Target, a conjugal transfer protein from Enterococcaceae (possibly a single domain of it): MVIIKNPTISSIPTKSKYKPKVSDSDDTVDAKTTEEIDSFLKRFFKLYPKTNEKKLSYYVTNRALKPINKEYQFLELTSSNYSIKNNQIITQISVKYLDPLTKTIQISEFNLVLQKFKNWIIVK

Starting design, a 65-residue minibinder: NNEEEEEDEEELDMLLEIVHMLVRIILYMEEHGKYSKKEIEAVYSLINNLQERANRLMERIEASQ

Co-folded model of the target and the binder:
């Protein structure tokens, strides 16, 4: 199993280099909201590799993300940092994917802004 | 039923476009702070209602597959 950090091209195994950037948070997200966000992001990133523009628009606005059309398998959110600013959730997350054809691990980092209406939406 | 599904998909696309425009509007309104709580709540209510309608359309489309 080989771990690859996005945007790294080479497949070089590395020791854990996760350094979650915890903001100097004055704006802590409560546990219930954290669970909702974790759930939403896990569902989103399970479908994200295979989604198209139309299905992506159910979850994302302002073209904050583009389709990637890959057969990656979602494994886990390997780190997640949430804070509140105004009515928005500021996220810094790392997503671990498996490419089943090459059996390589891809780690992709995302900085997203979420907002809750009836449904959660990625707004940035 | 391809005609009904195609019409539902077109309506869903339109609702989502409207939701996206309203989200940009609410983000602007909240950033600028010139709007009353009632005005903000009205826009949130519109977004919520449209998302609820979109959710029902998505369920209907999935059920017809």
């Amino acid at each position: 199993m080989v771990i690859i950090k996005n945007p790294t091209i080479s497949s070089i195994p590395t020791k854990s280099k996760y350094k979650p950037k915890v903001s100097d948070s004055d704006d802590t997200v409560d546990a219930k909201t954290t669970e909702e966000i974790d759930s939403f992001l896990k569902r989103f990133f399970k479908l994200y590799p295979k989604t198209n523009e139309k299905k992506l628009s159910y979850y994302v606005t302002n073209r904050a993300l583009k389709p990637i059309n890959k057969e990656y398998q979602f494994l886990e959110l390997t780190s997640s940092n949430y804070s509140i600013k105004n009515n928005q959730i500021i996220t810094q997350i790392s997503v671990k994917y498996l490419d089943p054809l090459t059996k390589t691990i891809q780690i992709s980092e995302f900085n997203l802004v979420l907002q809750k209406f009836k449904n959660w939406i990625i707004v940035k | 039923n391809n005609e009904e599904e195609e019409e539902d998909e077109e309506e869903l696309d339109m609702l989502l476009e409207i939701v996206h425009m309203l989200v940009r509007i609410i983000l602007y309104m909240e950033e600028h702070g010139k709007y009353s709580k009632k005005e903000i709540e009205a826009v949130y209510s519109l977004i919520n209602n449209l998302q609820e309608r979109a959710n029902r359309l998505m369920e209907r489309i999935e059920a017809s597959q």

The site combines a target helix bearing K54, S57 and Y58, a loop from V60 to N62, and strands bearing Q115 and V123, joined by a turn containing F117, K118 and N119. The binder's first helix runs from target K54 toward V123, its second lies along the turn, and both contribute side chains around target F117. All structures and binding outcomes here are predictions drawn from modeled interfaces, not measurements.

The first variant, Q51E in the binder's second helix, ranks far lower than the starting design. Q51 rests against target K118 and N119 and hydrogen-bonds to their backbone, whereas the glutamate version has no reliable bound pose. Glutamate has nearly the same shape but cannot donate a hydrogen bond, which suggests that the turn needs a donor here.

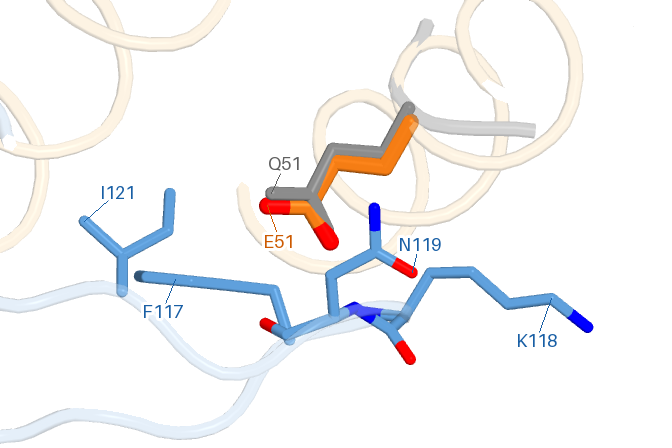
Q51E laid onto the earlier design's pose near target F117, K118, N119 and I121, with the old side chain in gray, the new one in orange and target residues in blue. In every panel, a dashed line is a polar contact in that particular model; only those that persist from model to model count as bonds in the text.

H20Q, in the first helix, outperforms the starting design in silico. Histidine lies against target S57 and T61 and hydrogen-bonds to the S57 backbone. Glutamine keeps these contacts and adds hydrogen bonds to target T61 and the V60 backbone. Its flexible amide, both donor and acceptor, probably fits this loop well enough to outweigh the loss of the salt bridge between binder E9 and target K54. This variant becomes the running best.

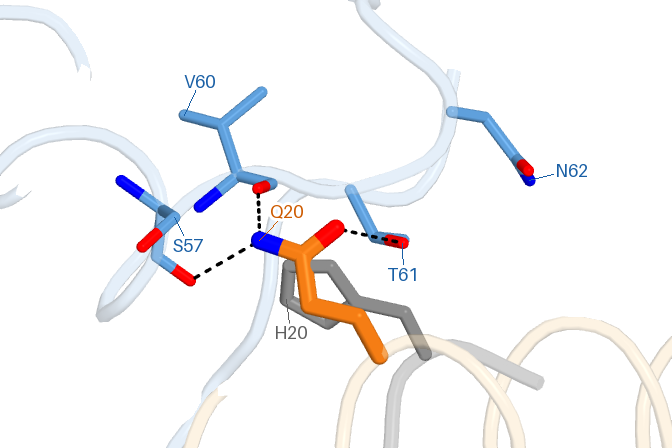
H20Q beside target S57, V60, T61 and N62.

Combining N48K and N55D in the second helix gives a design that is less likely to bind, by the model. Lysine at 48 still contacts target F117 and K118 but loses asparagine's hydrogen bond to the K118 backbone. Aspartate at 55 keeps the bond to target N119 and exchanges one to target Y58 for a salt bridge with K118. The lost backbone bond is a plausible cause, though this pair alone cannot show it.

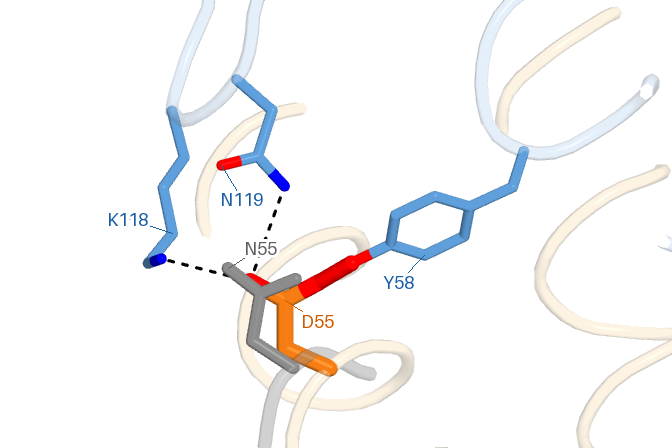
N55D with target Y58, K118 and N119.

The variant carrying Q20I and Q51K ranks much worse than the running best, and the model cannot place it with confidence. Isoleucine cannot make Q20's hydrogen bonds to the target loop. Lysine can donate hydrogen bonds, but it is longer than Q51 and brings a positive charge near target K118. Either swap could be responsible.

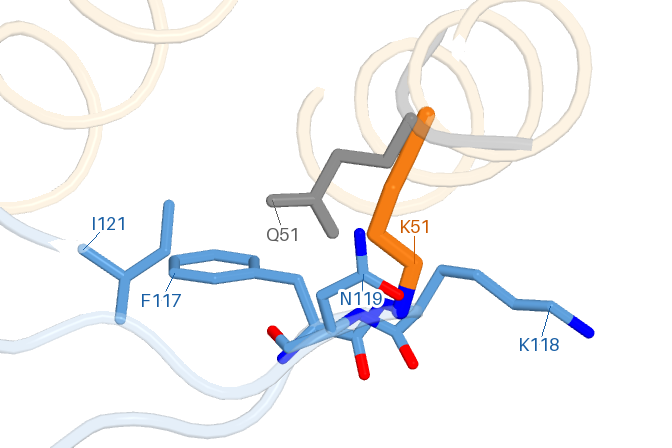
Q51K laid onto the earlier design's pose, next to target F117, K118, N119 and I121.

D13A with L27I, both in the first helix, leaves the ranking about level. Alanine gives up D13's packing and salt bridge with target K54, while isoleucine contacts target V123 as leucine does. Binder E9 regains its salt bridge with K54, perhaps standing in for D13, and binder E30 gains a hydrogen bond to target N87. The running best keeps D13 and L27.

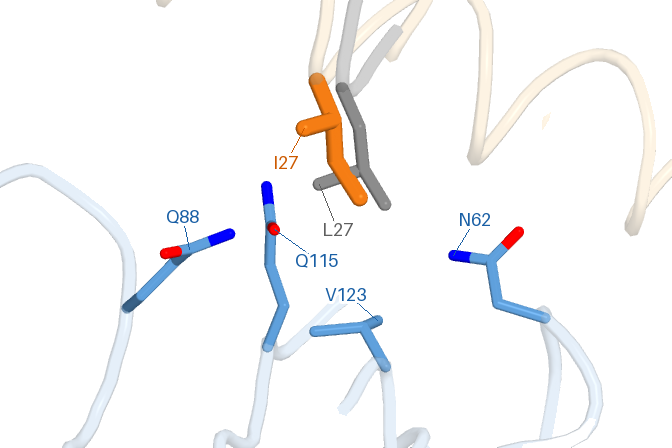
L27I among target N62, Q88, Q115 and V123.

Together, L27A and E30F are expected to reduce affinity. Alanine no longer reaches target V123, and phenylalanine loses E30's hydrogen bond to target Q115 without finding a stable contact of its own. Binder Q20 also loses its bond to target T61, and binder M58 leaves target Y58. Disturbing this end of the first helix may loosen the wider interface, but the two swaps cannot be separated.

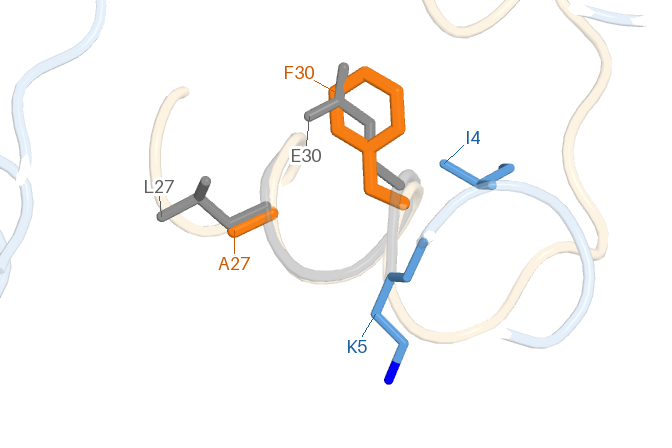
E30F and L27A, with the old binder laid onto the new pose and target I4 and K5 drawn.

The pair I47L and N48D underperforms by a wide margin in silico and yields no dependable pose. In the running best, both positions lie against target F117, and N48 also bonds to the target K118 backbone. Leucine moves the branch point of the side chain, and aspartate removes the amide donor, so altered packing, lost hydrogen bonding or both may be at fault.

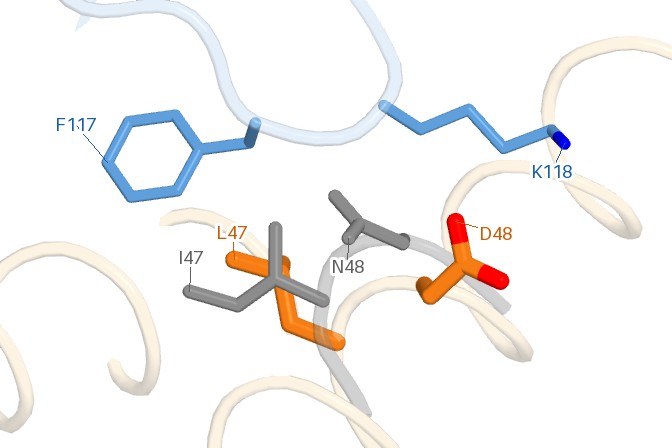
N48D and I47L with target F117 and K118.

On its own, L27I ranks about the same as the running best and is not retained. Both side chains sit against target V123, so this hydrophobic contact appears indifferent to their branching. The result also suggests that D13A has little effect in the earlier pairing.

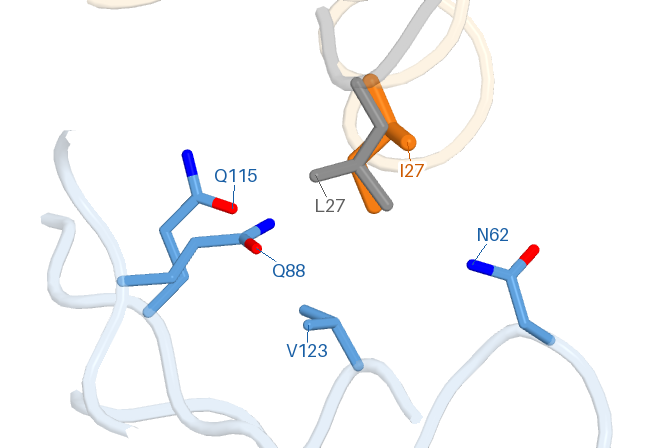
L27I near target N62, Q88, Q115 and V123.

With Q20V and I47V, the design is far less likely to bind, by the model. Valine at 20 touches only target T61 and makes none of glutamine's hydrogen bonds. Valine at 47 still meets target F117, with a smaller side chain. Binder E30 loses its bond to target Q115, and new links from binder R24 to target N62 and from binder E52 to target K118 do not compensate. The stripped hydrogen bonds at 20 are the most visible loss, although I47V may contribute.

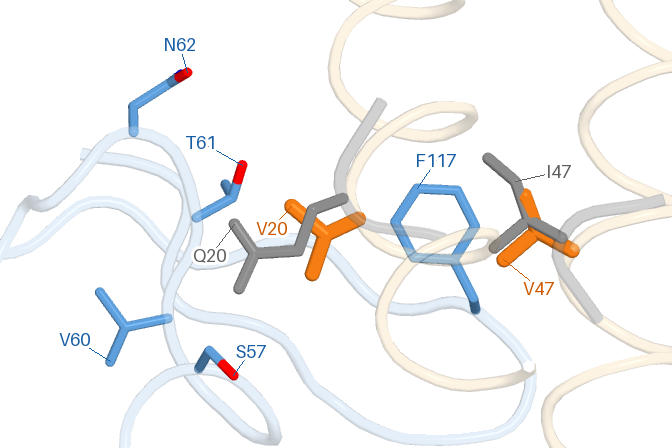
Q20V and I47V with target S57, V60, T61, N62 and F117.

The single swap N48F ranks far lower. Phenylalanine lies against target F117 and K118, as asparagine does, but cannot hydrogen-bond to the K118 backbone. Binder E30 and M58 also lose their contacts with target Q115 and Y58, respectively, while binder D13 gains a hydrogen bond to Y58. Lysine, aspartate and phenylalanine at 48 all appear in poorer variants, consistent with a need for a compact, neutral amide.

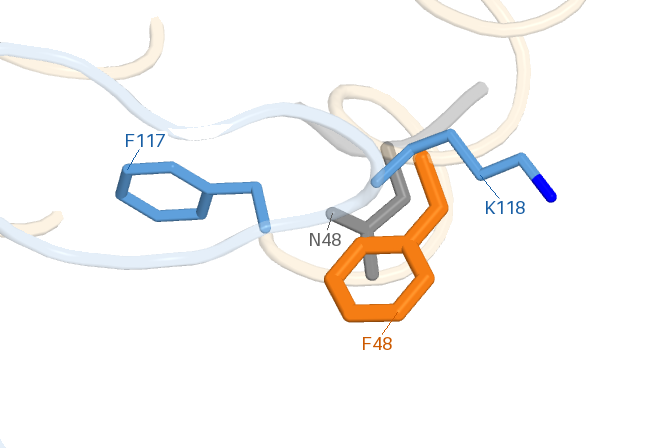
N48F against target F117 and K118.

I47K is expected to reduce affinity sharply. Isoleucine provides a nonpolar surface for target F117, and with lysine the model finds no convincing bound arrangement. The likely problem is a charge placed within the hydrophobic group that binder V23, I26, Y44 and I47 form around that ring.

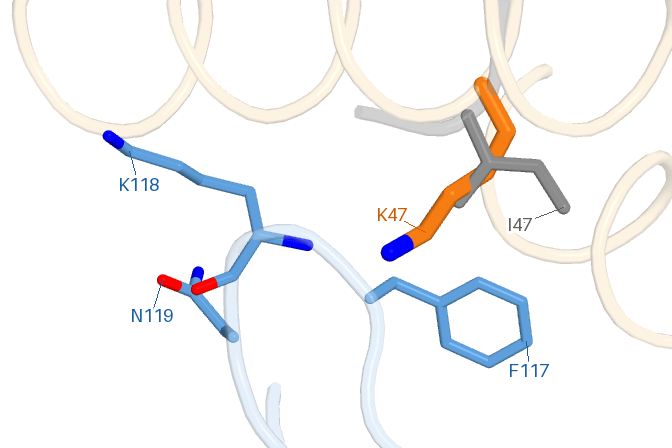
The I47K variant laid onto the earlier design's pose near target F117, K118 and N119.

Q20E also ranks far worse than the running best. Glutamate stays against target T61 but loses the hydrogen bonds to it and to the backbone of target S57 and V60. Since the shape hardly changes, the probable cause is a charged group, unable to donate hydrogen bonds, facing backbone carbonyls.

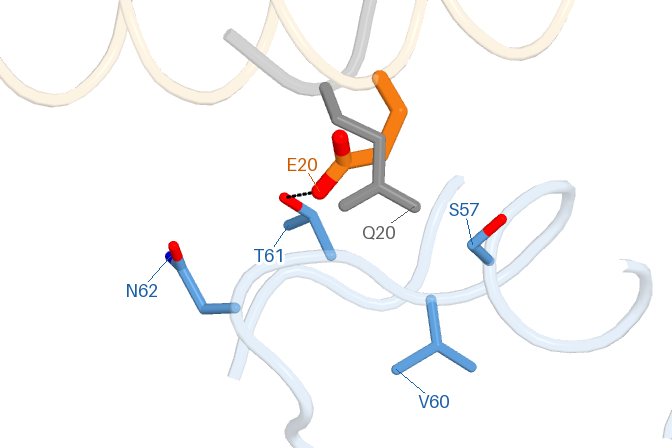
Q20E beside target S57, V60, T61 and N62.

N55D alone neither outperforms nor underperforms in silico, and N55 stays. Aspartate again holds the hydrogen bond to target N119 and trades the one to target Y58 for a salt bridge with K118, apparently an even exchange. This points to N48K as the main liability in the earlier N48K and N55D variant.

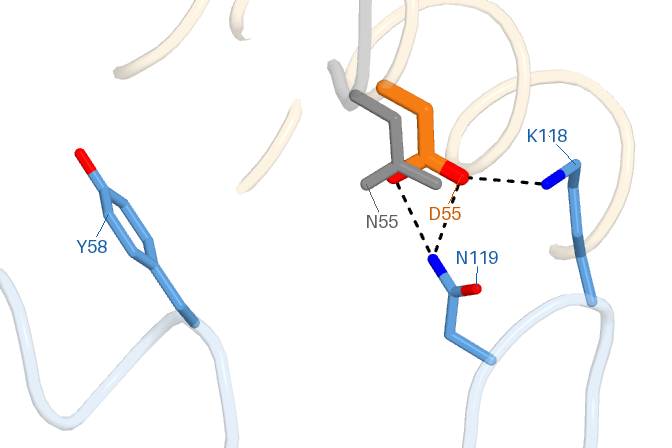
N55D near target Y58, K118 and N119.

N1S with L16F is expected to enhance affinity, and both swaps pass into the running best. Position 1, at the binder's flexible tip, has no lasting target contact before or after. In the first helix, phenylalanine replaces leucine against target Y58, while binder D13 gains a hydrogen bond to that tyrosine and binder M58 loses contact with it. Aromatic packing at 16 is a plausible source of the gain, but neither swap is tested alone.

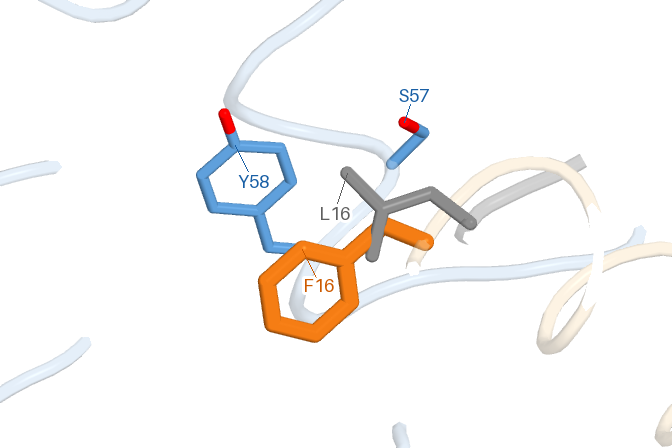
L16F with target S57 and Y58.

F16A combined with Y44K ranks about level with the new running best and is not adopted. Alanine still touches target Y58. Lysine, in the second helix, keeps tyrosine's contact with target F117, presumably through its aliphatic stem, but loses the hydrogen bond to target Q115. Neither ring appears essential, which weakens the aromatic explanation for the preceding gain and leaves it unexplained by the contacts.

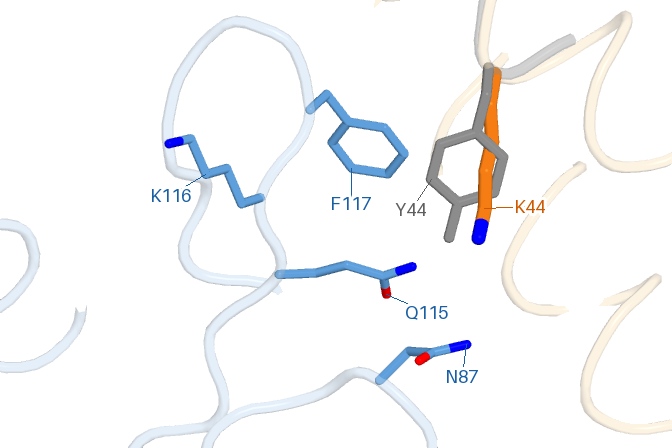
Y44K among target N87, Q115, K116 and F117.

Restoring histidine with Q20H makes the design less likely to bind, by the model. Packing with target S57 and T61 and the bond to the S57 backbone remain, but the hydrogen bonds to T61 and the V60 backbone disappear. This mirrors H20Q and supports those bonds as the source of glutamine's advantage.

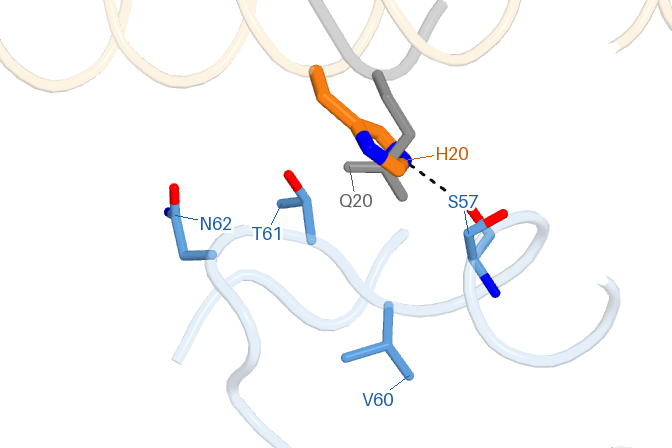
Q20H beside target S57, V60, T61 and N62.

Y44K with N55D is expected to leave affinity roughly unchanged, so neither is kept. Lysine again maintains contact with target F117 without the bond to target Q115. Aspartate preserves asparagine's bond to target N119 and adds a salt bridge with target K118. Both positions seem to tolerate a charge as long as the F117 and N119 contacts persist.

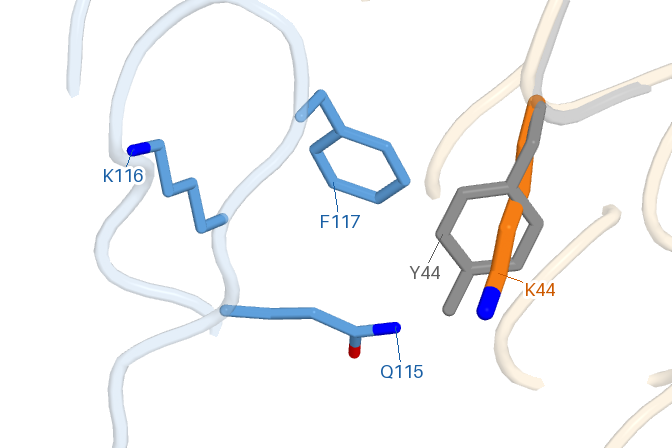
Y44K with target Q115, K116 and F117.

The best design overall carries N1S, L16F and H20Q. It ranks far higher than the starting design, and its interface is predicted with confidence.

Final sequence: SNEEEEEDEEELDMLFEIVQMLVRIILYMEEHGKYSKKEIEAVYSLINNLQERANRLMERIEASQ

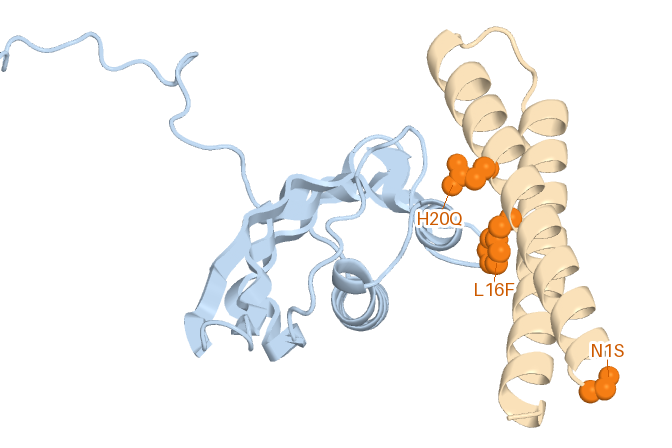
The whole final complex, with the target in pale blue, the binder in pale orange and the side chains that differ from the start as orange spheres.

For this target, the predictions favor neutral amides that hydrogen-bond to the backbone: binder Q20 at target S57 and V60, reinforced by T61, and binder N48 and Q51 at the target's K118 and N119 turn. They also favor a hydrophobic surround for target F117, with isoleucine at binder 47 alongside V23 and I26, which are never varied. Leucine or isoleucine at binder 27 suits target V123, and binder E30 is best left to bond with target Q115, though the evidence for E30 comes from a paired swap.

The model allows more freedom at binder 16, where the best design has phenylalanine against target Y58, and at 13, 44 and 55, and extra salt bridges bring no evident benefit. It disfavors glutamate at 20 or 51, histidine in place of Q20, a bulky ring at 48 and lysine at 47. On the weaker evidence of paired swaps, nonpolar residues at 20 and charged ones at 48 are also best avoided.